# Changing a minibinder against a fungal cullin neddylation protein

The binder covered a largely helical surface of the Defective in cullin neddylation protein from Penicillium, where hydrophobic side chains lay among charged and polar ones. The 65-residue minibinder met this surface mainly through its second helix and the preceding loop. All structures and binding outcomes here were computed, not measured.

Target sequence, possibly a single domain: MQAHAKLLRERIPQDPSLFRRVYRYAFPLSRMQGQRNLQFEIAAEQWRLFFTTDHGGVAWNTATTPWLDWWIEFLEERGKKPVNKDLWEQVEVFMRKSLEDEEMGWWSPDGAWPGALDDFVAWVQAKRGKESEMEVE

Starting binder: MSEAVLERLLDRHQARDPVPGWGPEEQAFRRRLLRIVYRYKARKARERGMHLSDAELERYLEAQN

The predicted pose of the binder on its target:
């Protein structure tokens, strides 16, 4: 095995359509035999791969909002539940929209997002409200 | 799990299940995904109390796909 050459070539393409194909492929690849959903542990490992730049992924943590860290923290607080296919796919959609407008002007409760992502929006808003209150001093 | 076992599993998985239409970069990244998956499955087997030799682990993981 040529680990040196393999490491240099193990980078995800930046093209959004190719990124989406690889990202969506990761779901069936990562399921345990006989399970419909991803276990939280492997979903988190894969999200850290796709949503950081170490291997060509997209940096979801930004200078203003640590989106990836907050998403993982939120899910841990929520009980580390298994991740179904719809949620897996919609997290990438959510990630891209959050990077386009971090104030989430594109989100509404009628937007047909998975419930976990609606809850995450409320969690982010509450977390930002608390930070704003602390800064008043 | 030894690196030799992991690399053999990866070689066989990619040979057995090629993804048509993917270029070299996507294929290389898929190998990184597979490495994460096989390490995770090996860890879960150990957590369940399965104390497998390298040869047994290789057979078990290959059956898990």
């Amino acid at each position: 095995m040529q680990a040196h050459a393999k490491l240099l070539r193990e980078r995800i393409p930046q093209d959004p359509s190719l990124f989406r194909r690889v990202y969506r492929y990761a779901f069936p690849l990562s399921r345990m035999q006989g399970q419909r959903n991803l276990q939280f542990e492997i979903a988190a490992e894969q999200w850290r791969l796709f949503f950081t730049t170490d291997h060509g992924g997209v940096a979801w943590n930004t200078a203003t909002t640590p989106w990836l860290d907050w998403w993982i923290e939120f899910l841990e607080e929520r009980g580390k539940k298994p991740v179904n296919k719809d949620l897996w796919e919609q997290v990438e959609v959510f990630m891209r929209k959050s990077l386009e407008d971090e104030e989430m002007g594109w989100w509404s409760p009628d937007g047909a997002w998975p419930g976990a992502l609606d809850d995450f929006v409320a969690w982010v808003q509450a977390k930002r409200g608390k930070e704003s209150e602390m800064e008043v001093e | 799990m030894s690196e030799a076992v992991l690399e053999r599993l990866l070689d066989r998985h990619q040979a057995r299940d090629p993804v048509p239409g993917w270029g070299p970069e996507e294929q290389a990244f898929r190998r990184r995904l597979l490495r994460i998956v096989y390490r995770y499955k090996a860890r879960k087997a150990r957590e369940r109390g399965m104390h497998l030799s390298d040869a047994e682990l290789e057979r078990y993981l290959e059956a898990q796909n």

Each step was compared with the working design, the best one up to that point. Residues belong to the binder unless identified as the target's.

## Step 1: E7R/G21A/R35K

E7R/G21A/R35K was predicted to be a worse binder. Arg35 had formed a salt bridge with target Glu10, which lysine did not retain despite its matching charge. Position 7 made no lasting contact, and loop residue Gly21 had only grazed the target. The lost bridge was a plausible cause, though not isolated.

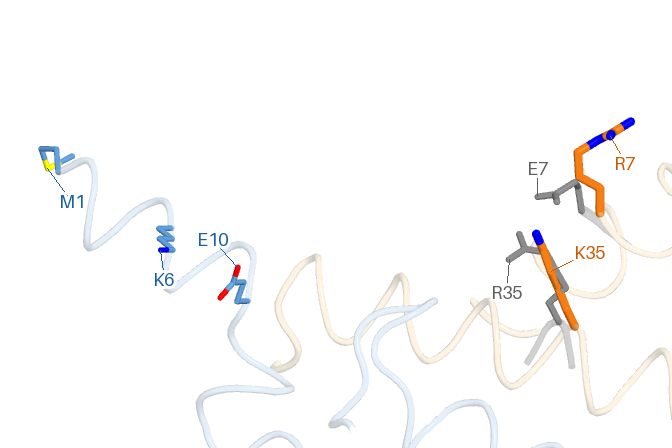
R35K and E7R near target Met1, Lys6 and Glu10, with old side chains gray, new ones orange and target residues blue, as in all close-ups. In every panel, a dashed line is a polar contact in that particular model; the text counts only contacts that most of the models share.

## Step 2: W22N/R32S/V37L

According to the model, W22N/R32S/V37L decreased binding. Trp22 had rested against target Arg21, Val22 and Tyr25, while Arg32 had bonded to target Glu10 and His55. Their shorter, polar replacements reached none of these. Leu37 only brushed target Ser30, and the binder shifted.

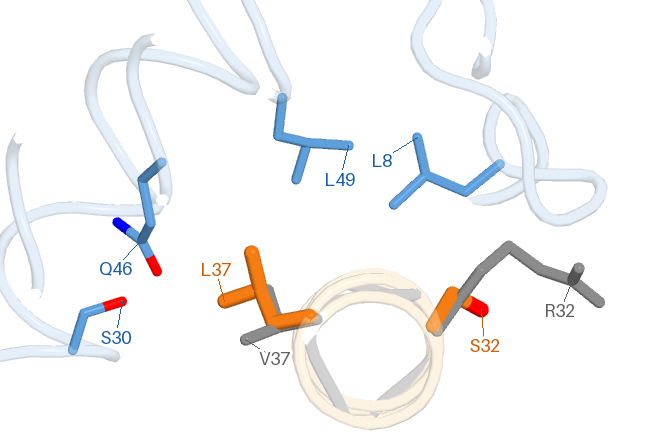
R32S and V37L near target Leu8, Ser30, Gln46 and Leu49, with the old binder laid onto the new pose.

## Step 3: Y40T

In mutant Y40T, predicted binding was greatly diminished. Tyr40, on helix 2, had lain against target Met32, Glu41 and Ile42. With threonine the binder could not be placed reliably, suggesting that a short side chain could not replace the broad ring.

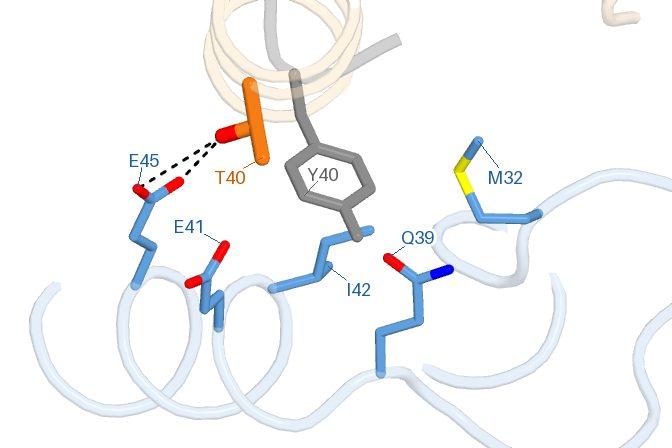
Y40T near target Met32, Glu41 and Ile42.

## Step 4: F29R

F29R was expected to be a worse binder. Phe29 had nestled among the target's Arg11, Ile12, Val22, Leu49 and Phe50. Arginine kept only Val22 of these and hydrogen-bonded to the backbone of target Gly56, apparently poor compensation for putting a charge in a hydrophobic pocket.

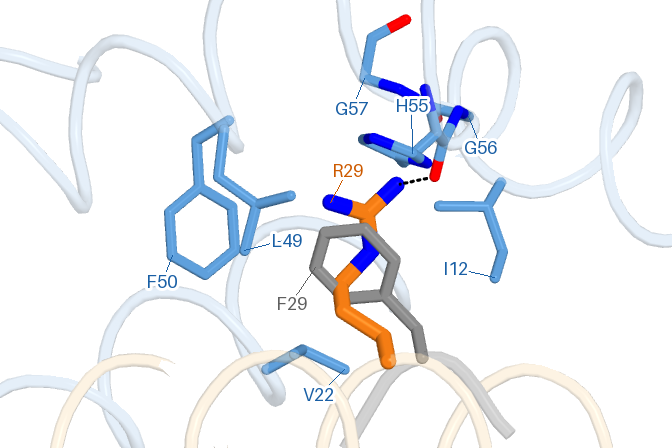
F29R near target Ile12, Val22, Leu49, Phe50 and Gly56.

## Step 5: W22F/R30K/R46A

In the model, W22F/R30K/R46A left binding about the same. Phe22 preserved contact with target Arg21 and Val22, though not Tyr25. Lys30 still touched that tyrosine without arginine's hydrogen bond, and position 46 lay outside the interface. The smaller ring and missing bond seemed tolerable, and the working design was retained.

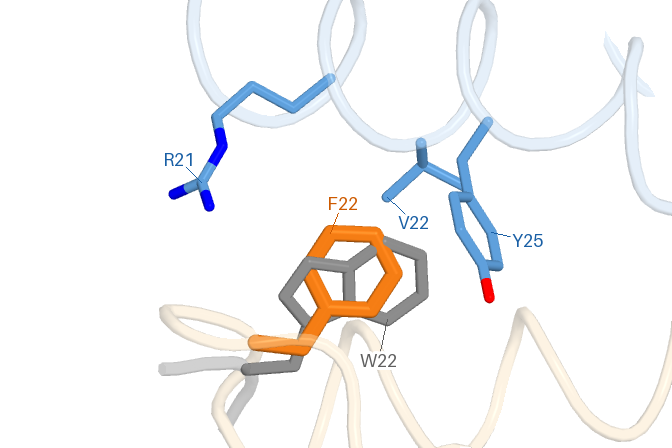
W22F beside target Arg21, Val22 and Tyr25.

## Step 6: R31L

Mutant R31L showed diminished predicted binding. Neither side chain at this helix 2 position held a lasting contact with the target, so the contacts did not explain the loss.

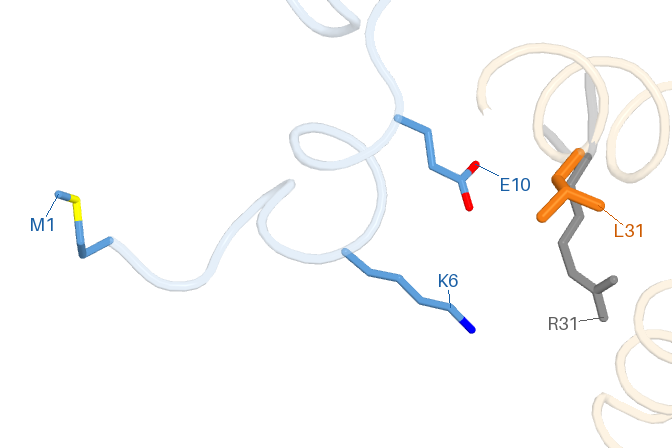
R31L with target Met1, Lys6 and Glu10.

## Step 7: E25Q/L33F/K44R

E25Q/L33F/K44R was predicted to be a much worse binder. Leu33 had touched target Leu29, Leu49 and Phe50, and phenylalanine spread toward the target's Val22, Tyr25 and Ala26. Gln25 also gained contacts, but Arg44 lost lysine's salt bridge to target Glu41, and both bridges to target Glu10 disappeared. The bulkier ring may have disturbed the helix's seating.

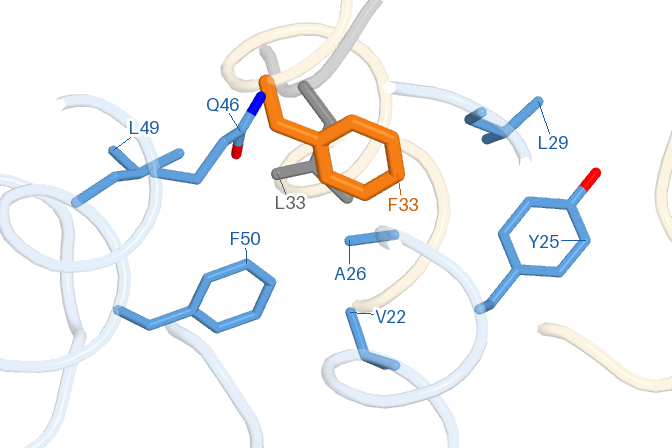
L33F among target Val22, Tyr25, Ala26, Leu29 and Phe50.

## Step 8: F29R/L33W/K41Y

According to the model, F29R/L33W/K41Y sharply decreased binding, and no dependable arrangement emerged. The variant repeated the unfavorable Arg29, enlarged position 33 and replaced Lys41, which had hydrogen-bonded to the backbone of target Arg31. The contributions could not be separated.

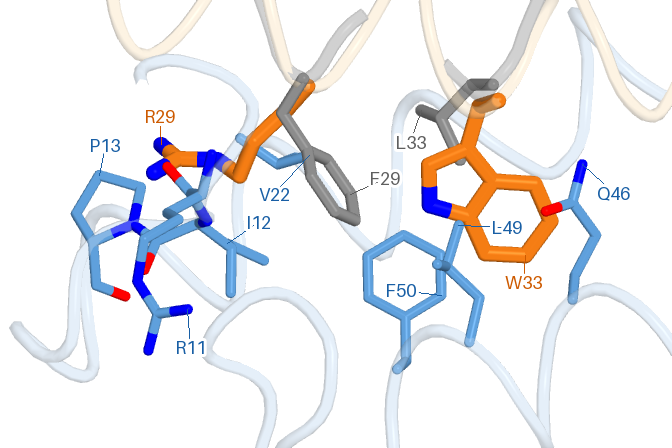
L33W and F29R near target Ile12, Val22, Leu49 and Phe50, with the variant laid onto the earlier pose.

## Step 9: Y40R

For mutant Y40R, predicted binding fell steeply, and the binder's placement was again uncertain. Arginine offered length and a positive charge near target Glu41, yet fared as poorly as threonine. Both results pointed to a need for tyrosine's flat aromatic surface.

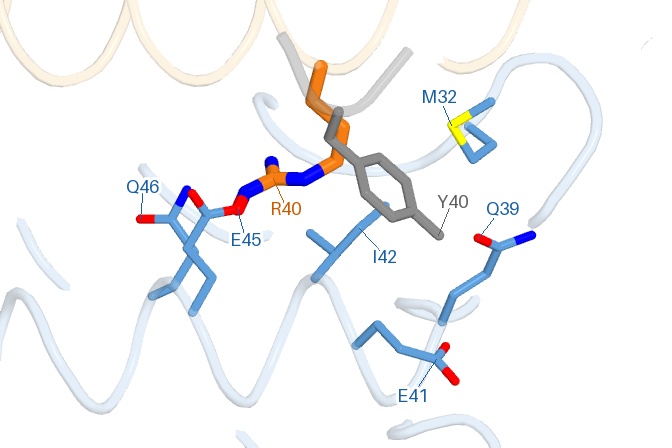
Y40R near target Met32, Glu41, Ile42 and Glu45.

## Step 10: E25K/E26Q/Q64H

E25K/E26Q/Q64H was computed to be roughly neutral and was not kept. Lys25 made no lasting contact, Gln26 lost glutamate's contact with target Pro13, and His64, on helix 3, lost the hydrogen bond to target Gln33. These peripheral interactions seemed to matter little in this design.

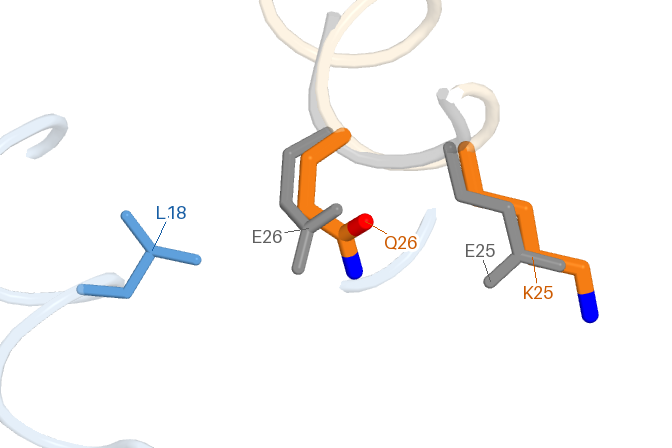
E26Q and E25K with target Leu18, the old binder laid onto the new pose.

## Step 11: R30L

In the model, R30L greatly increased binding, and it entered the working design. Leucine gave up arginine's hydrogen bond to target Tyr25 but stayed against that residue. Nearby, Glu26 gained a salt bridge to target Arg11 and contacts with target Ile12 and Leu18. A compact, uncharged side chain probably suited this hydrophobic patch better than arginine or lysine, letting the helix settle differently.

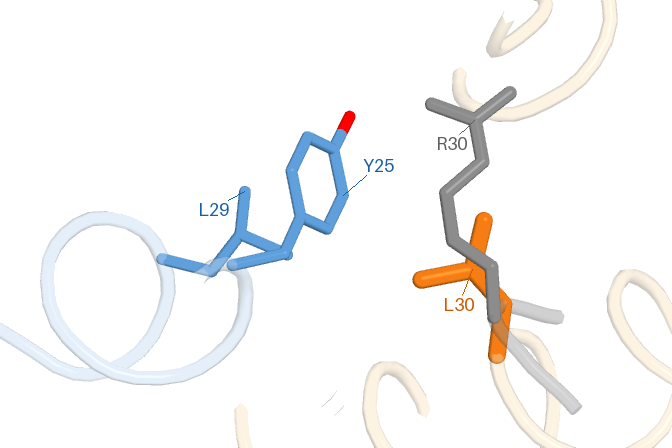
R30L beside target Tyr25 and Leu29.

## Step 12: L33R

Mutant L33R had greatly diminished predicted binding. Leu33 now touched the target's Ala26, Leu29, Gln46 and Phe50. Arginine left the first two and hydrogen-bonded to the backbone of target Leu49 and His55, while Phe29 lost contact with both. The long, charged side chain seemed to intrude on its neighbor's pocket.

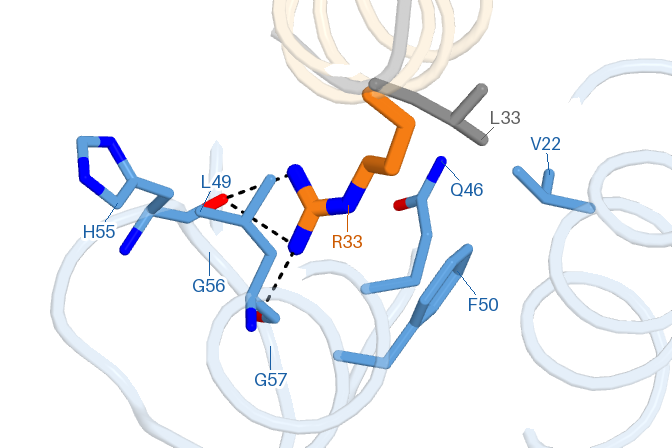
L33R near target Gln46, Leu49, Phe50 and His55.

## Step 13: W22F/Q27R/L33S

W22F/Q27R/L33S was predicted to be a better binder, and all three changes were carried forward. Ser33 surrendered leucine's hydrophobic contacts but kept the backbone hydrogen bond to target Gln46 and added one through its side chain. Phe22 touched target Arg21, Val22 and Tyr25, while position 27 stayed out of contact. A small residue at 33 may have relieved crowding, consistent with the poor results for larger ones, but it was never tested alone.

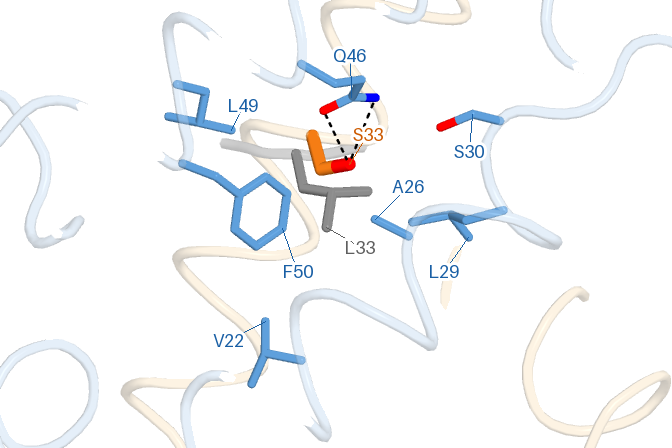
L33S near target Ala26, Leu29, Gln46 and Phe50.

## Step 14: Q14M/D17T/P20E

According to the model, Q14M/D17T/P20E increased binding, and it became the working design. Gln14, on helix 1, and loop residue Asp17 had made backbone hydrogen bonds to target Tyr25. Afterward Thr17 lay against that tyrosine and Pro18 supplied a backbone bond. Met14 had no lasting contact, and Glu20 lost proline's bond to target Arg21. The loop may have settled more favorably, but the contacts offered no clear explanation.

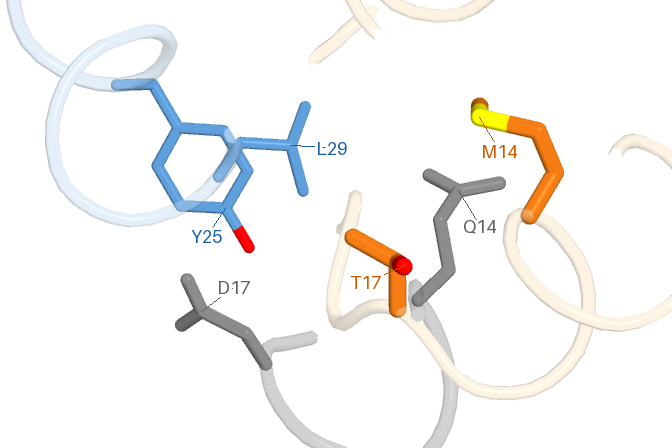
D17T and Q14M near target Tyr25 and Leu29, with the old binder laid onto the new pose.

## Step 15: R43K

In mutant R43K, predicted binding was essentially preserved. Lysine lost the salt bridge from Arg43 to target Glu45, suggesting that this pair contributed little. The working design kept arginine.

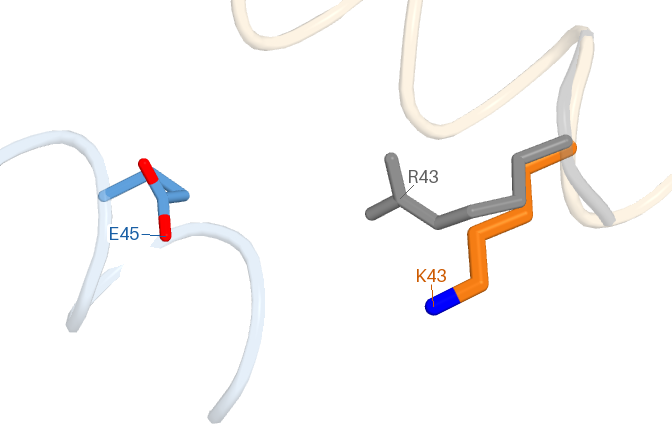
R43K beside target Glu45.

## Step 16: F22D/E25G/R32T

F22D/E25G/R32T was expected to be a much worse binder. Asp22 lost all the ring's contacts. Glu25 had by now been hydrogen-bonding to the backbone of target Arg11 and Ile12, which glycine only skimmed, and Thr32 kept target Leu49 but not His55. Glycine may also have loosened the start of helix 2.

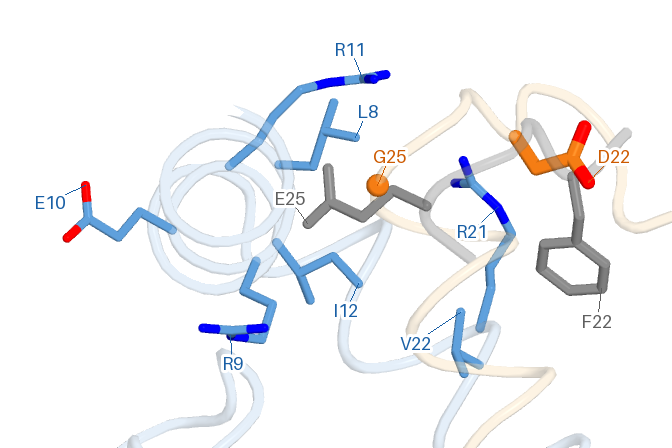
E25G and F22D near target Arg11, Ile12, Arg21 and Val22.

## Step 17: E25T/F29Y/K44D

In the model, E25T/F29Y/K44D decreased binding. Thr25 lost glutamate's hydrogen bonds. Tyr29 stayed in the pocket and bonded to the backbone of target Leu49, but lost target Val22, Gly56 and Gly57. Position 44 had no lasting contact before or after. Either the shorter reach at 25 or the added hydroxyl at 29 could have been costly.

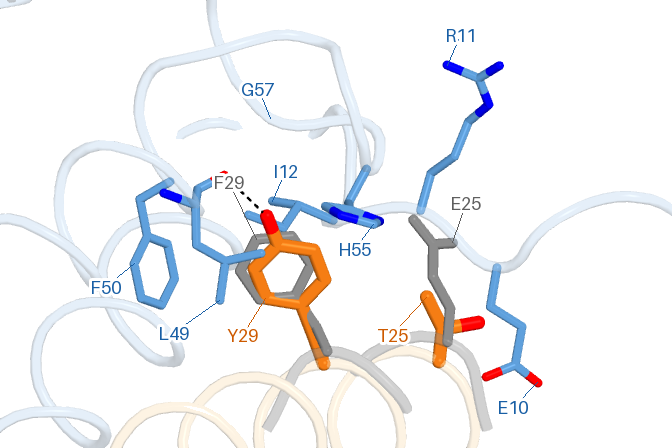
F29Y and E25T near target Arg11, Ile12, Leu49 and Phe50.

## Step 18: F22E

Mutant F22E showed diminished predicted binding. Glutamate lost the contacts with target Arg21, Val22 and Tyr25, forming no salt bridge with the arginine. Together with the asparagine and aspartate variants, this suggested that the loop needed a ring here.

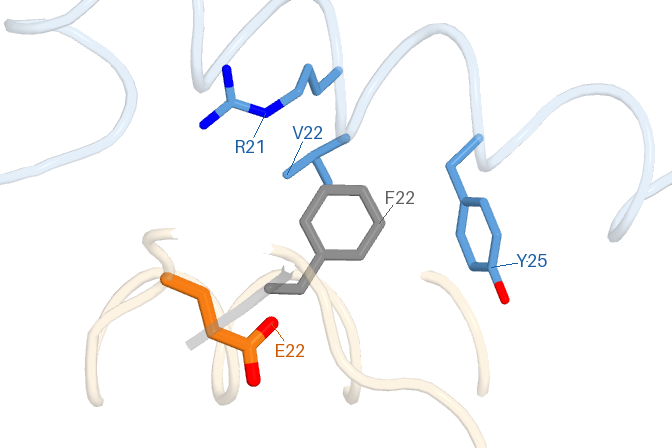
F22E beside target Arg21, Val22 and Tyr25.

## The resulting design

The best design came from step 14 and carried Q14M/D17T/P20E/W22F/Q27R/R30L/L33S. It was predicted to bind far better than the start, with a confidently modelled interface.

Final binder: MSEAVLERLLDRHMARTPVEGFGPEERAFLRRSLRIVYRYKARKARERGMHLSDAELERYLEAQN

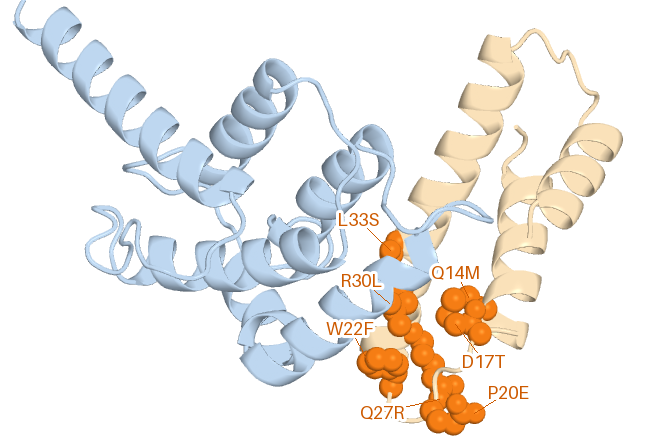
The final complex, with the target pale blue, the binder pale orange and changed side chains as orange spheres.

## What this target wants from a binder

The predictions favored three aromatic anchors: phenylalanine or tryptophan at 22 against target Arg21, Val22 and Tyr25; Phe29 in the pocket lined by target Ile12, Val22, Leu49 and Phe50; and Tyr40 against target Met32, Glu41 and Ile42. Leucine at 30, beside target Tyr25, gave the clearest predicted gain from a single change.

With less certainty, they favored a small polar residue at 33 bonding to target Gln46, glutamates at 25 and 26 facing target Arg11 and Ile12, and arginine at 32 against target Leu49 and His55. They argued against charged or small polar replacements for the anchors, bulk at 33, and leucine in place of Arg31. Extra hydrogen bonds did not make up for disturbing the hydrophobic fit in these models.